The target is a phosphopantetheine-binding protein from the Terrabacteria group: MNIPANTDAVRAYERLLVGLARAAGRQEQDRVLIETPLRDLGFESVSLVALYGAVERALGMEWSETVPQEALRSIAAMAVYLAETEGMPS

The starting nanobody, numbered sequentially along its chain: QVQLQESGGGLVQPGGSLRLSCAASGSISSMNFLGWYRQDPGKGRELVALINSGDNTIYAGSVKGRFTISRDNAKNTVYLEMSSLKPEDTAVYYCNALRFPGRASAEEFWGQGTQVTVSS

Backbone model:
Amino acid sequence: MNIPANTDAVRAYERLLVGLARAAGRQEQDRVLIETPLRDLGFESVSLVALYGAVERALGMEWSETVPQEALRSIAAMAVYLAETEGMPS
Amino acid sequence: QVQLQESGGGLVQPGGSLRLSCAASGSISSMNFLGWYRQDPGKGRELVALINSGDNTIYAGSVKGRFTISRDNAKNTVYLEMSSLKPEDTAVYYCNALRFPGRASAEEFWGQGTQVTVSS
């Protein structure tokens, strides 16, 4: 099956995603940004689309239509998802 | 192992300009992300500017329009051009390089930081 996700990779994605959220104007502490569902932080549909787009641009990727909704629920979930997929092309 | 060394920090008056440089001991062209973060004492590091391997950039809202990140792969150097500096920009600035060499794997490198102080 799979090897458990490398915690260093998960933490690296978390740091990147926190940075993108702050670039979009969020001021919450890192732990709150990472652990709290984005909807509960007040991200509305337009703001979520903007955040997901920023991630795509930063990572050079496109979110697949098959990505589970749960993977997009929080920064923590997104980080785990990104760490579990294939490495980023360079 | 890549080592990063920042330079160019210092004391500047409000409205002034600085150029930060980050020299890498190895190739930066293989990095997925290069960036600048800053930190006030007792707080976490926050993203200031990020550039990916395709030269797409992201900026913190507080610096957009005033700061520009760039890189020179031939010189293995990352830059942050800072203009219209404000006292709120006072912080230690850190260079960061991040590579994801494979599935569930990450390599992250930090410089030791350079102090920027904006004060009248």

All structures and binding outcomes here are predicted by computation, not measured.

Problem: The starting nanobody is our template, the best design so far. What do R103F, A106G and E108D in CDR3 do together?

Solution: The design ranks far worse and cannot be placed reliably. In the template, R103 hydrogen-bonds to the backbone of target E84, A106 rests against target A9, and E108 forms a salt bridge with target R15. Any of these could be the costly one to disturb.

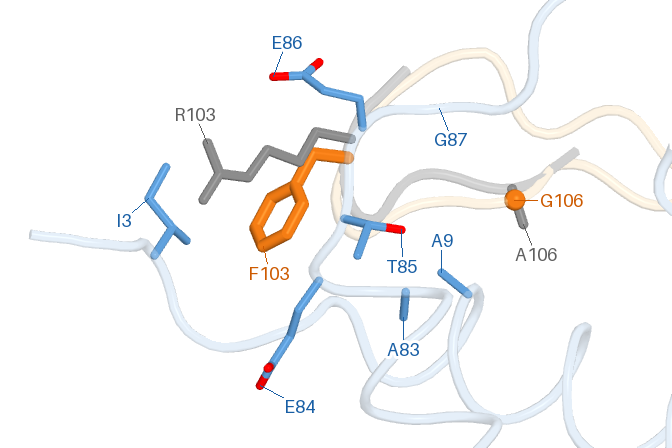
R103F and A106G overlaid on the template's pose near target A9 and E84, with old side chains gray, new ones orange and target residues blue. Throughout, dashed lines are the polar contacts of just the one model drawn; the text goes by what most predictions agree on, which may be fewer bonds.

Problem: How does A104I in CDR3 fare?

Solution: It ranks better and becomes the template. Alanine made a backbone hydrogen bond with target A83. Isoleucine instead bonds through its backbone to target D8 and A9, while its side chain meets I3 and T7. The added nonpolar bulk plausibly helps seat the loop there.

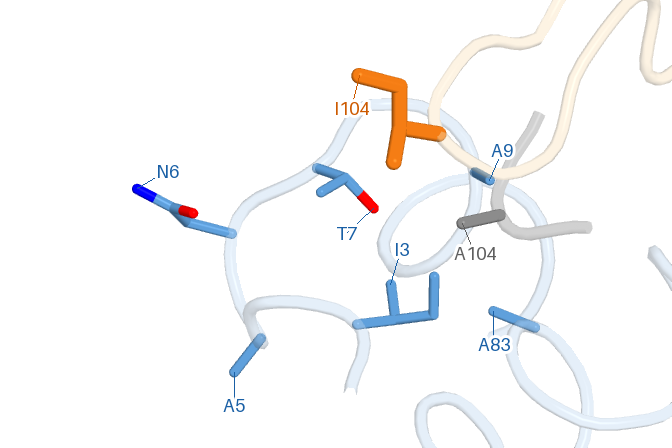
A104I beside target I3, T7, A9 and A83.

Problem: What about R103T, next door?

Solution: This scores below the template. Arginine now lies against target I3 and M88, whereas threonine only grazes I3, A9, A83 and G87. It is probably too short to cover that surface.

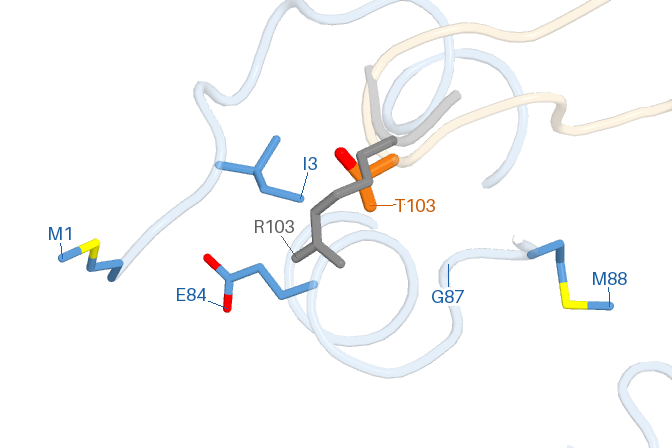
R103T near target I3, G87 and M88.

Problem: What if N52L in CDR2 joins F100Y and A106T in CDR3?

Solution: The design ranks far worse, with no dependable binding geometry. The template's N52 hydrogen-bonds to the backbone of target R57 and A58, F100 covers target A9, A12 and Y13, and A106 touches target D8. With all three changed, we cannot assign blame.

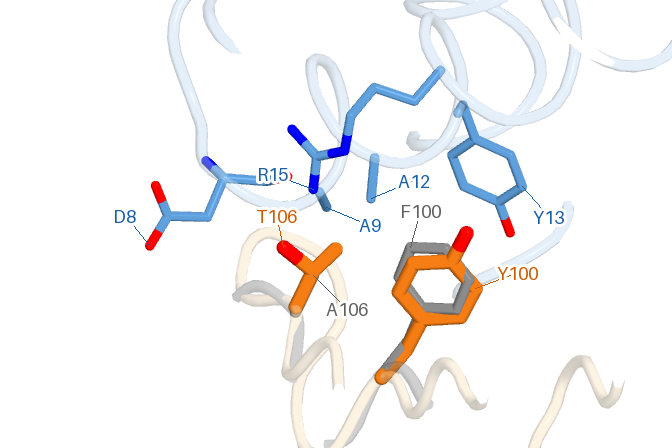
F100Y and A106T overlaid on the template's pose near target D8, A9, A12 and Y13.

Problem: How do N52D, R103F and I104G fare together?

Solution: They score far below the template, and the placement is uncertain. Aspartate lacks the hydrogen-bond donor of N52, phenylalanine replaces the flexible arginine beside target I3 and M88, and glycine removes the side chain meeting target I3 and T7. Each could contribute.

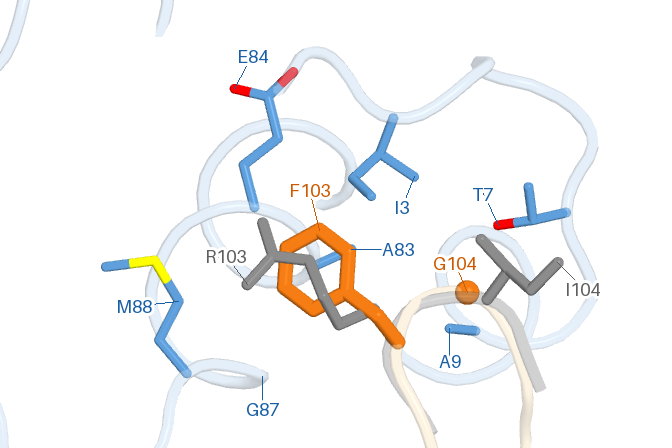
R103F and I104G overlaid on the template's pose near target I3, T7 and M88.

Problem: What does F33Q do in CDR1?

Solution: The design ranks far worse. Phenylalanine sits against target L16, A58 and L59, while glutamine keeps only L16. The binder shifts, and its I58 leaves target L20. A polar amide seems poorly suited to this greasy patch.

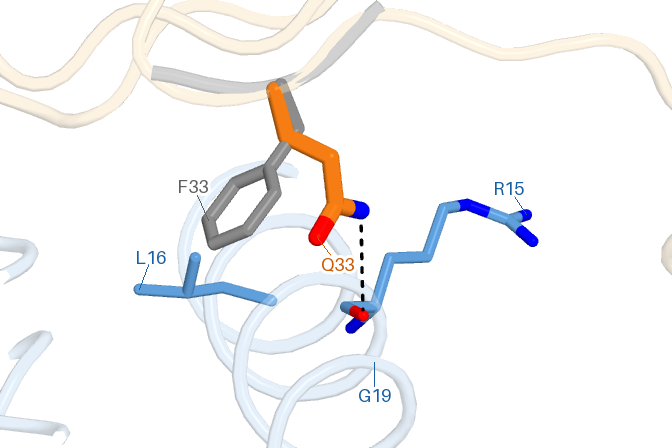
F33Q near target R15, L16 and G19, with the template overlaid on the variant's pose.

Problem: What happens with F100Y alone?

Solution: It scores far below the template, and no reliable pose emerges. Tyrosine adds just a hydroxyl to the ring that lay against target A9, A12 and Y13. That helical surface may offer it neither room nor a polar partner.

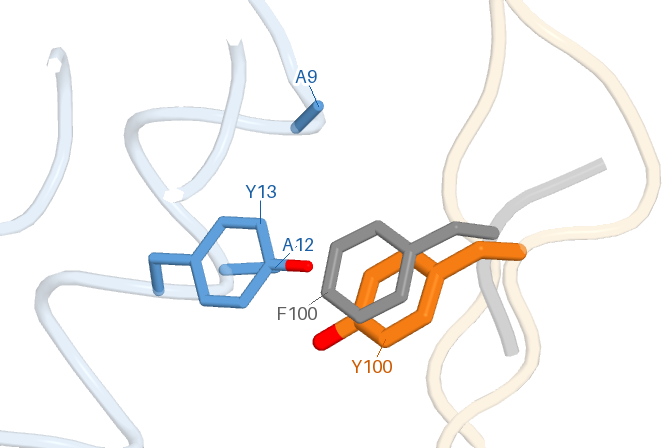
F100Y overlaid on the template's pose beside target A9, A12 and Y13.

Problem: And S105R in CDR3?

Solution: The design ranks about the same, so the template stays. Serine and arginine both merely brush target D8 and A9. Despite the nearby aspartate, the new positive charge finds no salt bridge.

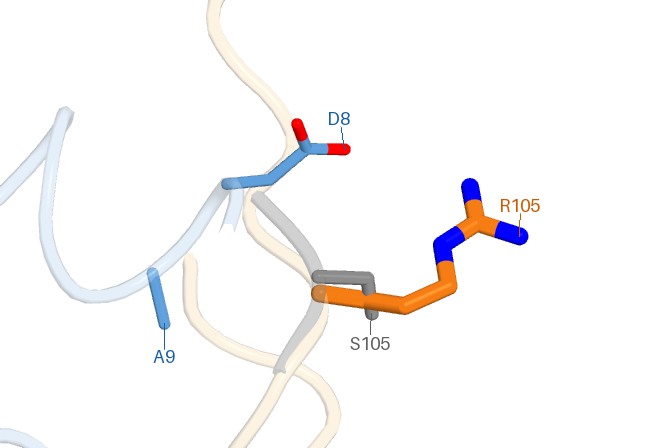
S105R near target D8 and A9.

Problem: How does N52L fare by itself?

Solution: It ranks far worse. Leucine is close to asparagine in size, but its side chain cannot hydrogen-bond to the backbone of target R57 and A58. The binder adopts another pose, with L52 against target L20, suggesting that the amide helps position CDR2.

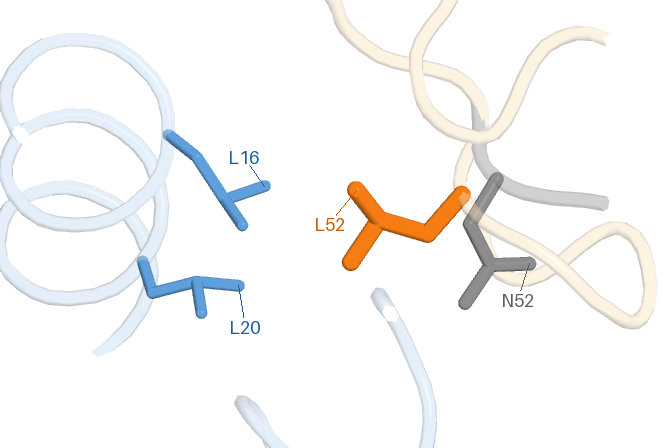
N52L near target L16 and L20, with the template overlaid on the variant's pose.

Problem: What comes of N56S and I58V in CDR2, with G102N in CDR3?

Solution: The design scores above the template and replaces it. Where N56 leaned on target R57, serine hydrogen-bonds to its backbone. V58 keeps isoleucine's contacts with target L20, R57 and A58 but loses A54. N102 skims target A9, where glycine had no lasting contact. The new bond may help, but no edit is tested separately.

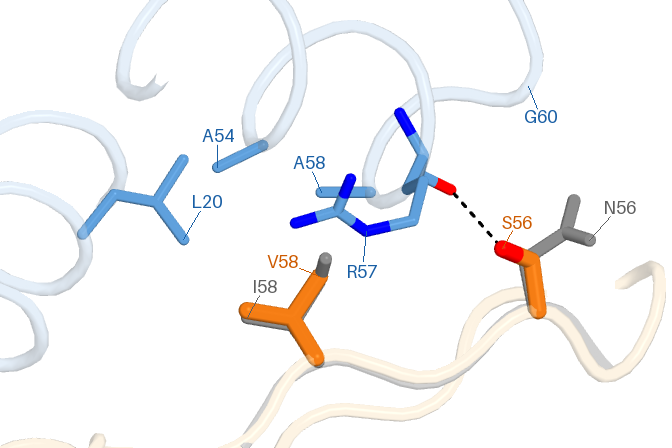
I58V and N56S beside target L20, A54, R57 and A58.

Problem: What does N52F do?

Solution: This design ranks far worse. The ring touches target R57 and A58 but cannot reproduce asparagine's bonds to their backbone, and the binder's S56 loses its bond too. As with leucine, nonpolar contact seems a poor substitute.

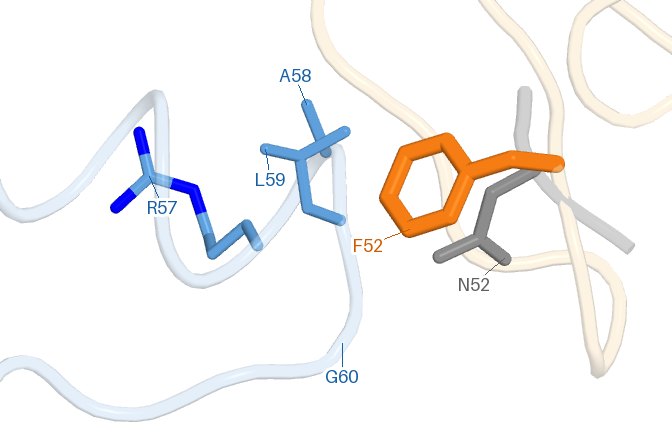
N52F beside target R57, A58 and L59.

Problem: Back in CDR1, how does F33V fare?

Solution: It ranks better and is carried forward. Valine touches target L16, A58 and L59 only lightly. The binder's V58 gains target A54, although N52 loses its bond to target A58 and S56 trades its bond to target R57 for simple contact. These changes do not clearly explain the gain. Taken with glutamine, they suggest that nonpolar character matters more here than size.

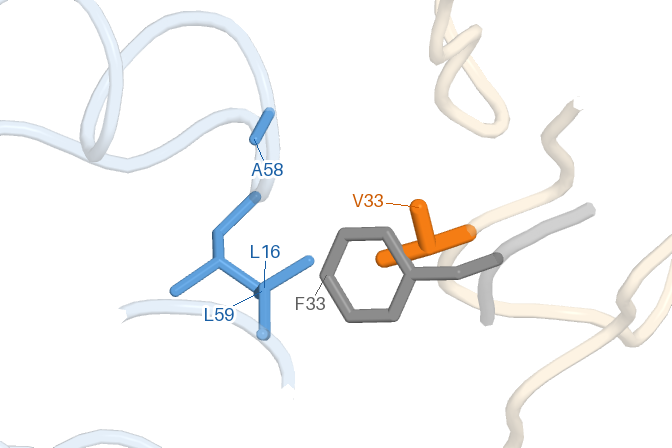
F33V near target L16, A58 and L59.

Problem: What about F100P?

Solution: The design scores far below the template. Proline loses the ring's hold on target A9, A12 and Y13, the binder shifts, and CDR2 gives up contacts with target A54 and R57. F100 appears to steady the whole interface, though proline may also distort the loop.

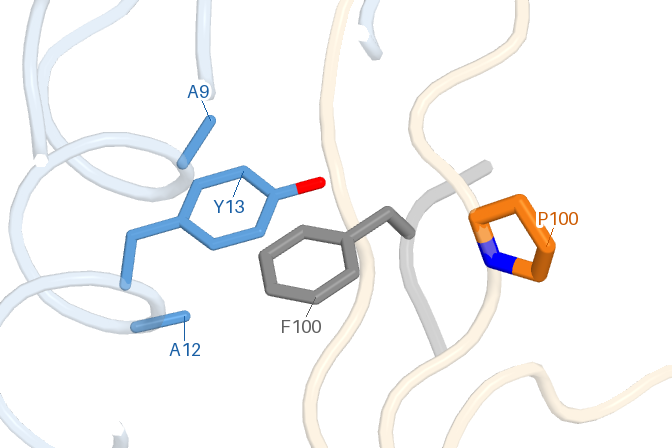
F100P near target A9, A12 and Y13.

Problem: What if T57D in CDR2 accompanies F100M and I104S?

Solution: Together they rank far worse, and the pose moves. D57 loses threonine's backbone hydrogen bond to target R57. M100 keeps target Y13 and reaches L59 but leaves A9 and A12. S104 loses isoleucine's backbone bonds to target D8 and A9. The separate costs are unknown.

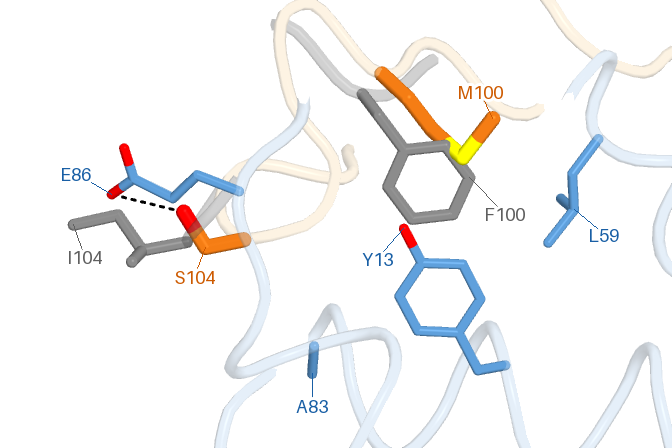
I104S and F100M near target Y13, L59 and A83, with the template overlaid on the variant's pose.

Problem: How does I104Y fare?

Solution: It ranks level with the template, which keeps isoleucine. Tyrosine touches target I3 in place of T7 and preserves the backbone bonds to target D8 and A9. Either bulky side chain seems able to support that pairing.

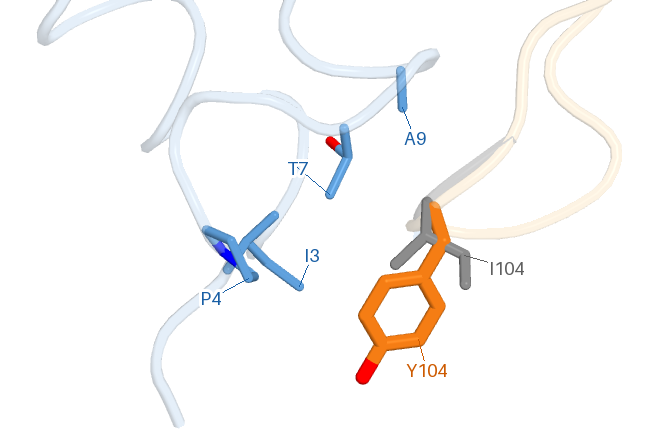
I104Y beside target I3, T7 and A9.

Problem: What follows from L50Y in CDR2 with F100I and I104V?

Solution: The design scores far below the template, with no trustworthy placement. The edits enlarge the leucine against target L16, remove the ring against target A9, A12 and Y13, and shorten the side chain against target T7. Losing F100 is a plausible cause, but is not isolated.

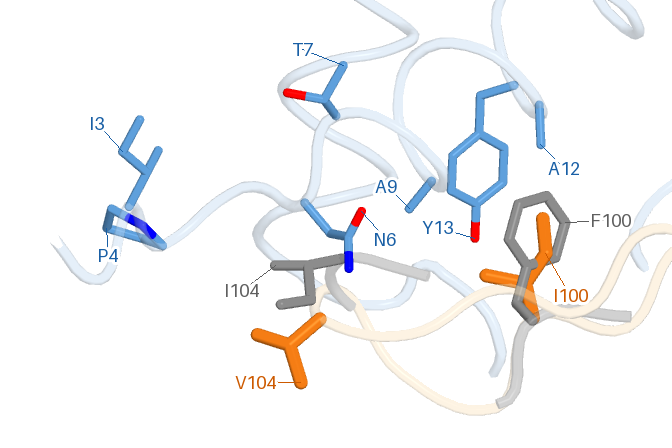
F100I and I104V near target T7, A9, A12 and Y13.

Problem: How do V58P, F100L and R103K fare together?

Solution: They rank worse. P58 loses valine's contacts with target L20 and A54, and L100 keeps target A9 and Y13 but not A12. K103 leaves target I3 and hydrogen-bonds to the backbone of E84. The lost nonpolar contact may outweigh the new bonding.

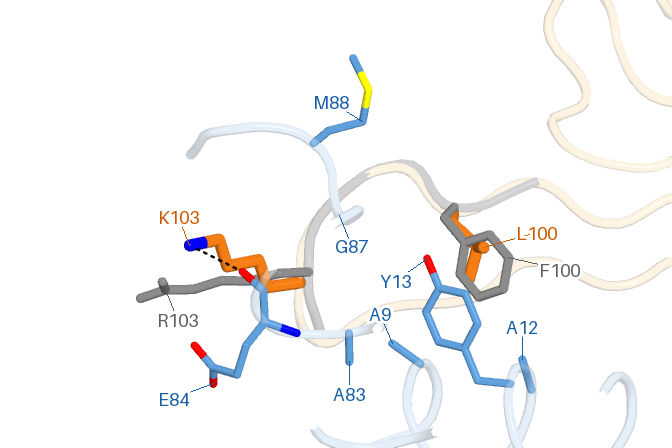
R103K and F100L near target A9, A12, Y13 and E84.

Problem: What does T57Q do in CDR2?

Solution: The design scores about the same, and threonine stays. Its backbone bond to target R57 gives way to a glancing contact from glutamine, so that bond appears dispensable.

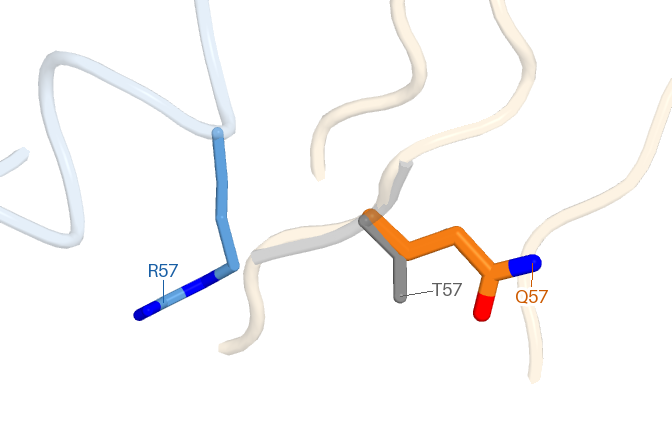
T57Q beside target R57.

The best design carries F33V, N56S, I58V, G102N and A104I. It ranks far better than the start, and its interface is predicted with confidence: QVQLQESGGGLVQPGGSLRLSCAASGSISSMNVLGWYRQDPGKGRELVALINSGDSTVYAGSVKGRFTISRDNAKNTVYLEMSSLKPEDTAVYYCNALRFPNRISAEEFWGQGTQVTVSS

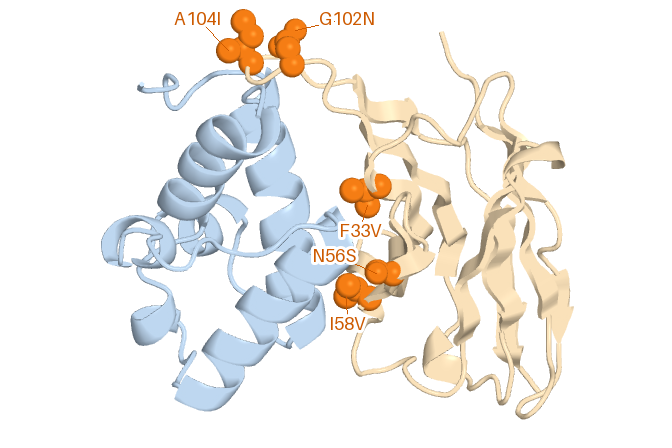
The final complex, with the target pale blue, the binder pale orange and side chains that differ from the start as orange spheres.

What does this target want from a binder? The predictions favor nonpolar cover for its helices, held in place by hydrogen bonds to its backbone. In CDR3, that means phenylalanine at 100 against target A9, A12 and Y13, and a bulky isoleucine or tyrosine at 104 with backbone bonds to target D8 and A9. Arginine is preferred to threonine at 103. The binder's E108 keeps its salt bridge to target R15, though it is never tested alone.

In CDR2, the predictions favor asparagine at 52, bonded to the backbone of target R57. Around it, the binder's L47, L50 and V58 cover the patch formed by target L16, L20, A54 and A58, and a small nonpolar valine suits CDR1 position 33. Binder positions 57 and 105 tolerate the edits tried. The modelled outcomes argue against glutamine at 33, hydrophobic replacements at 52, and replacing F100, even with tyrosine.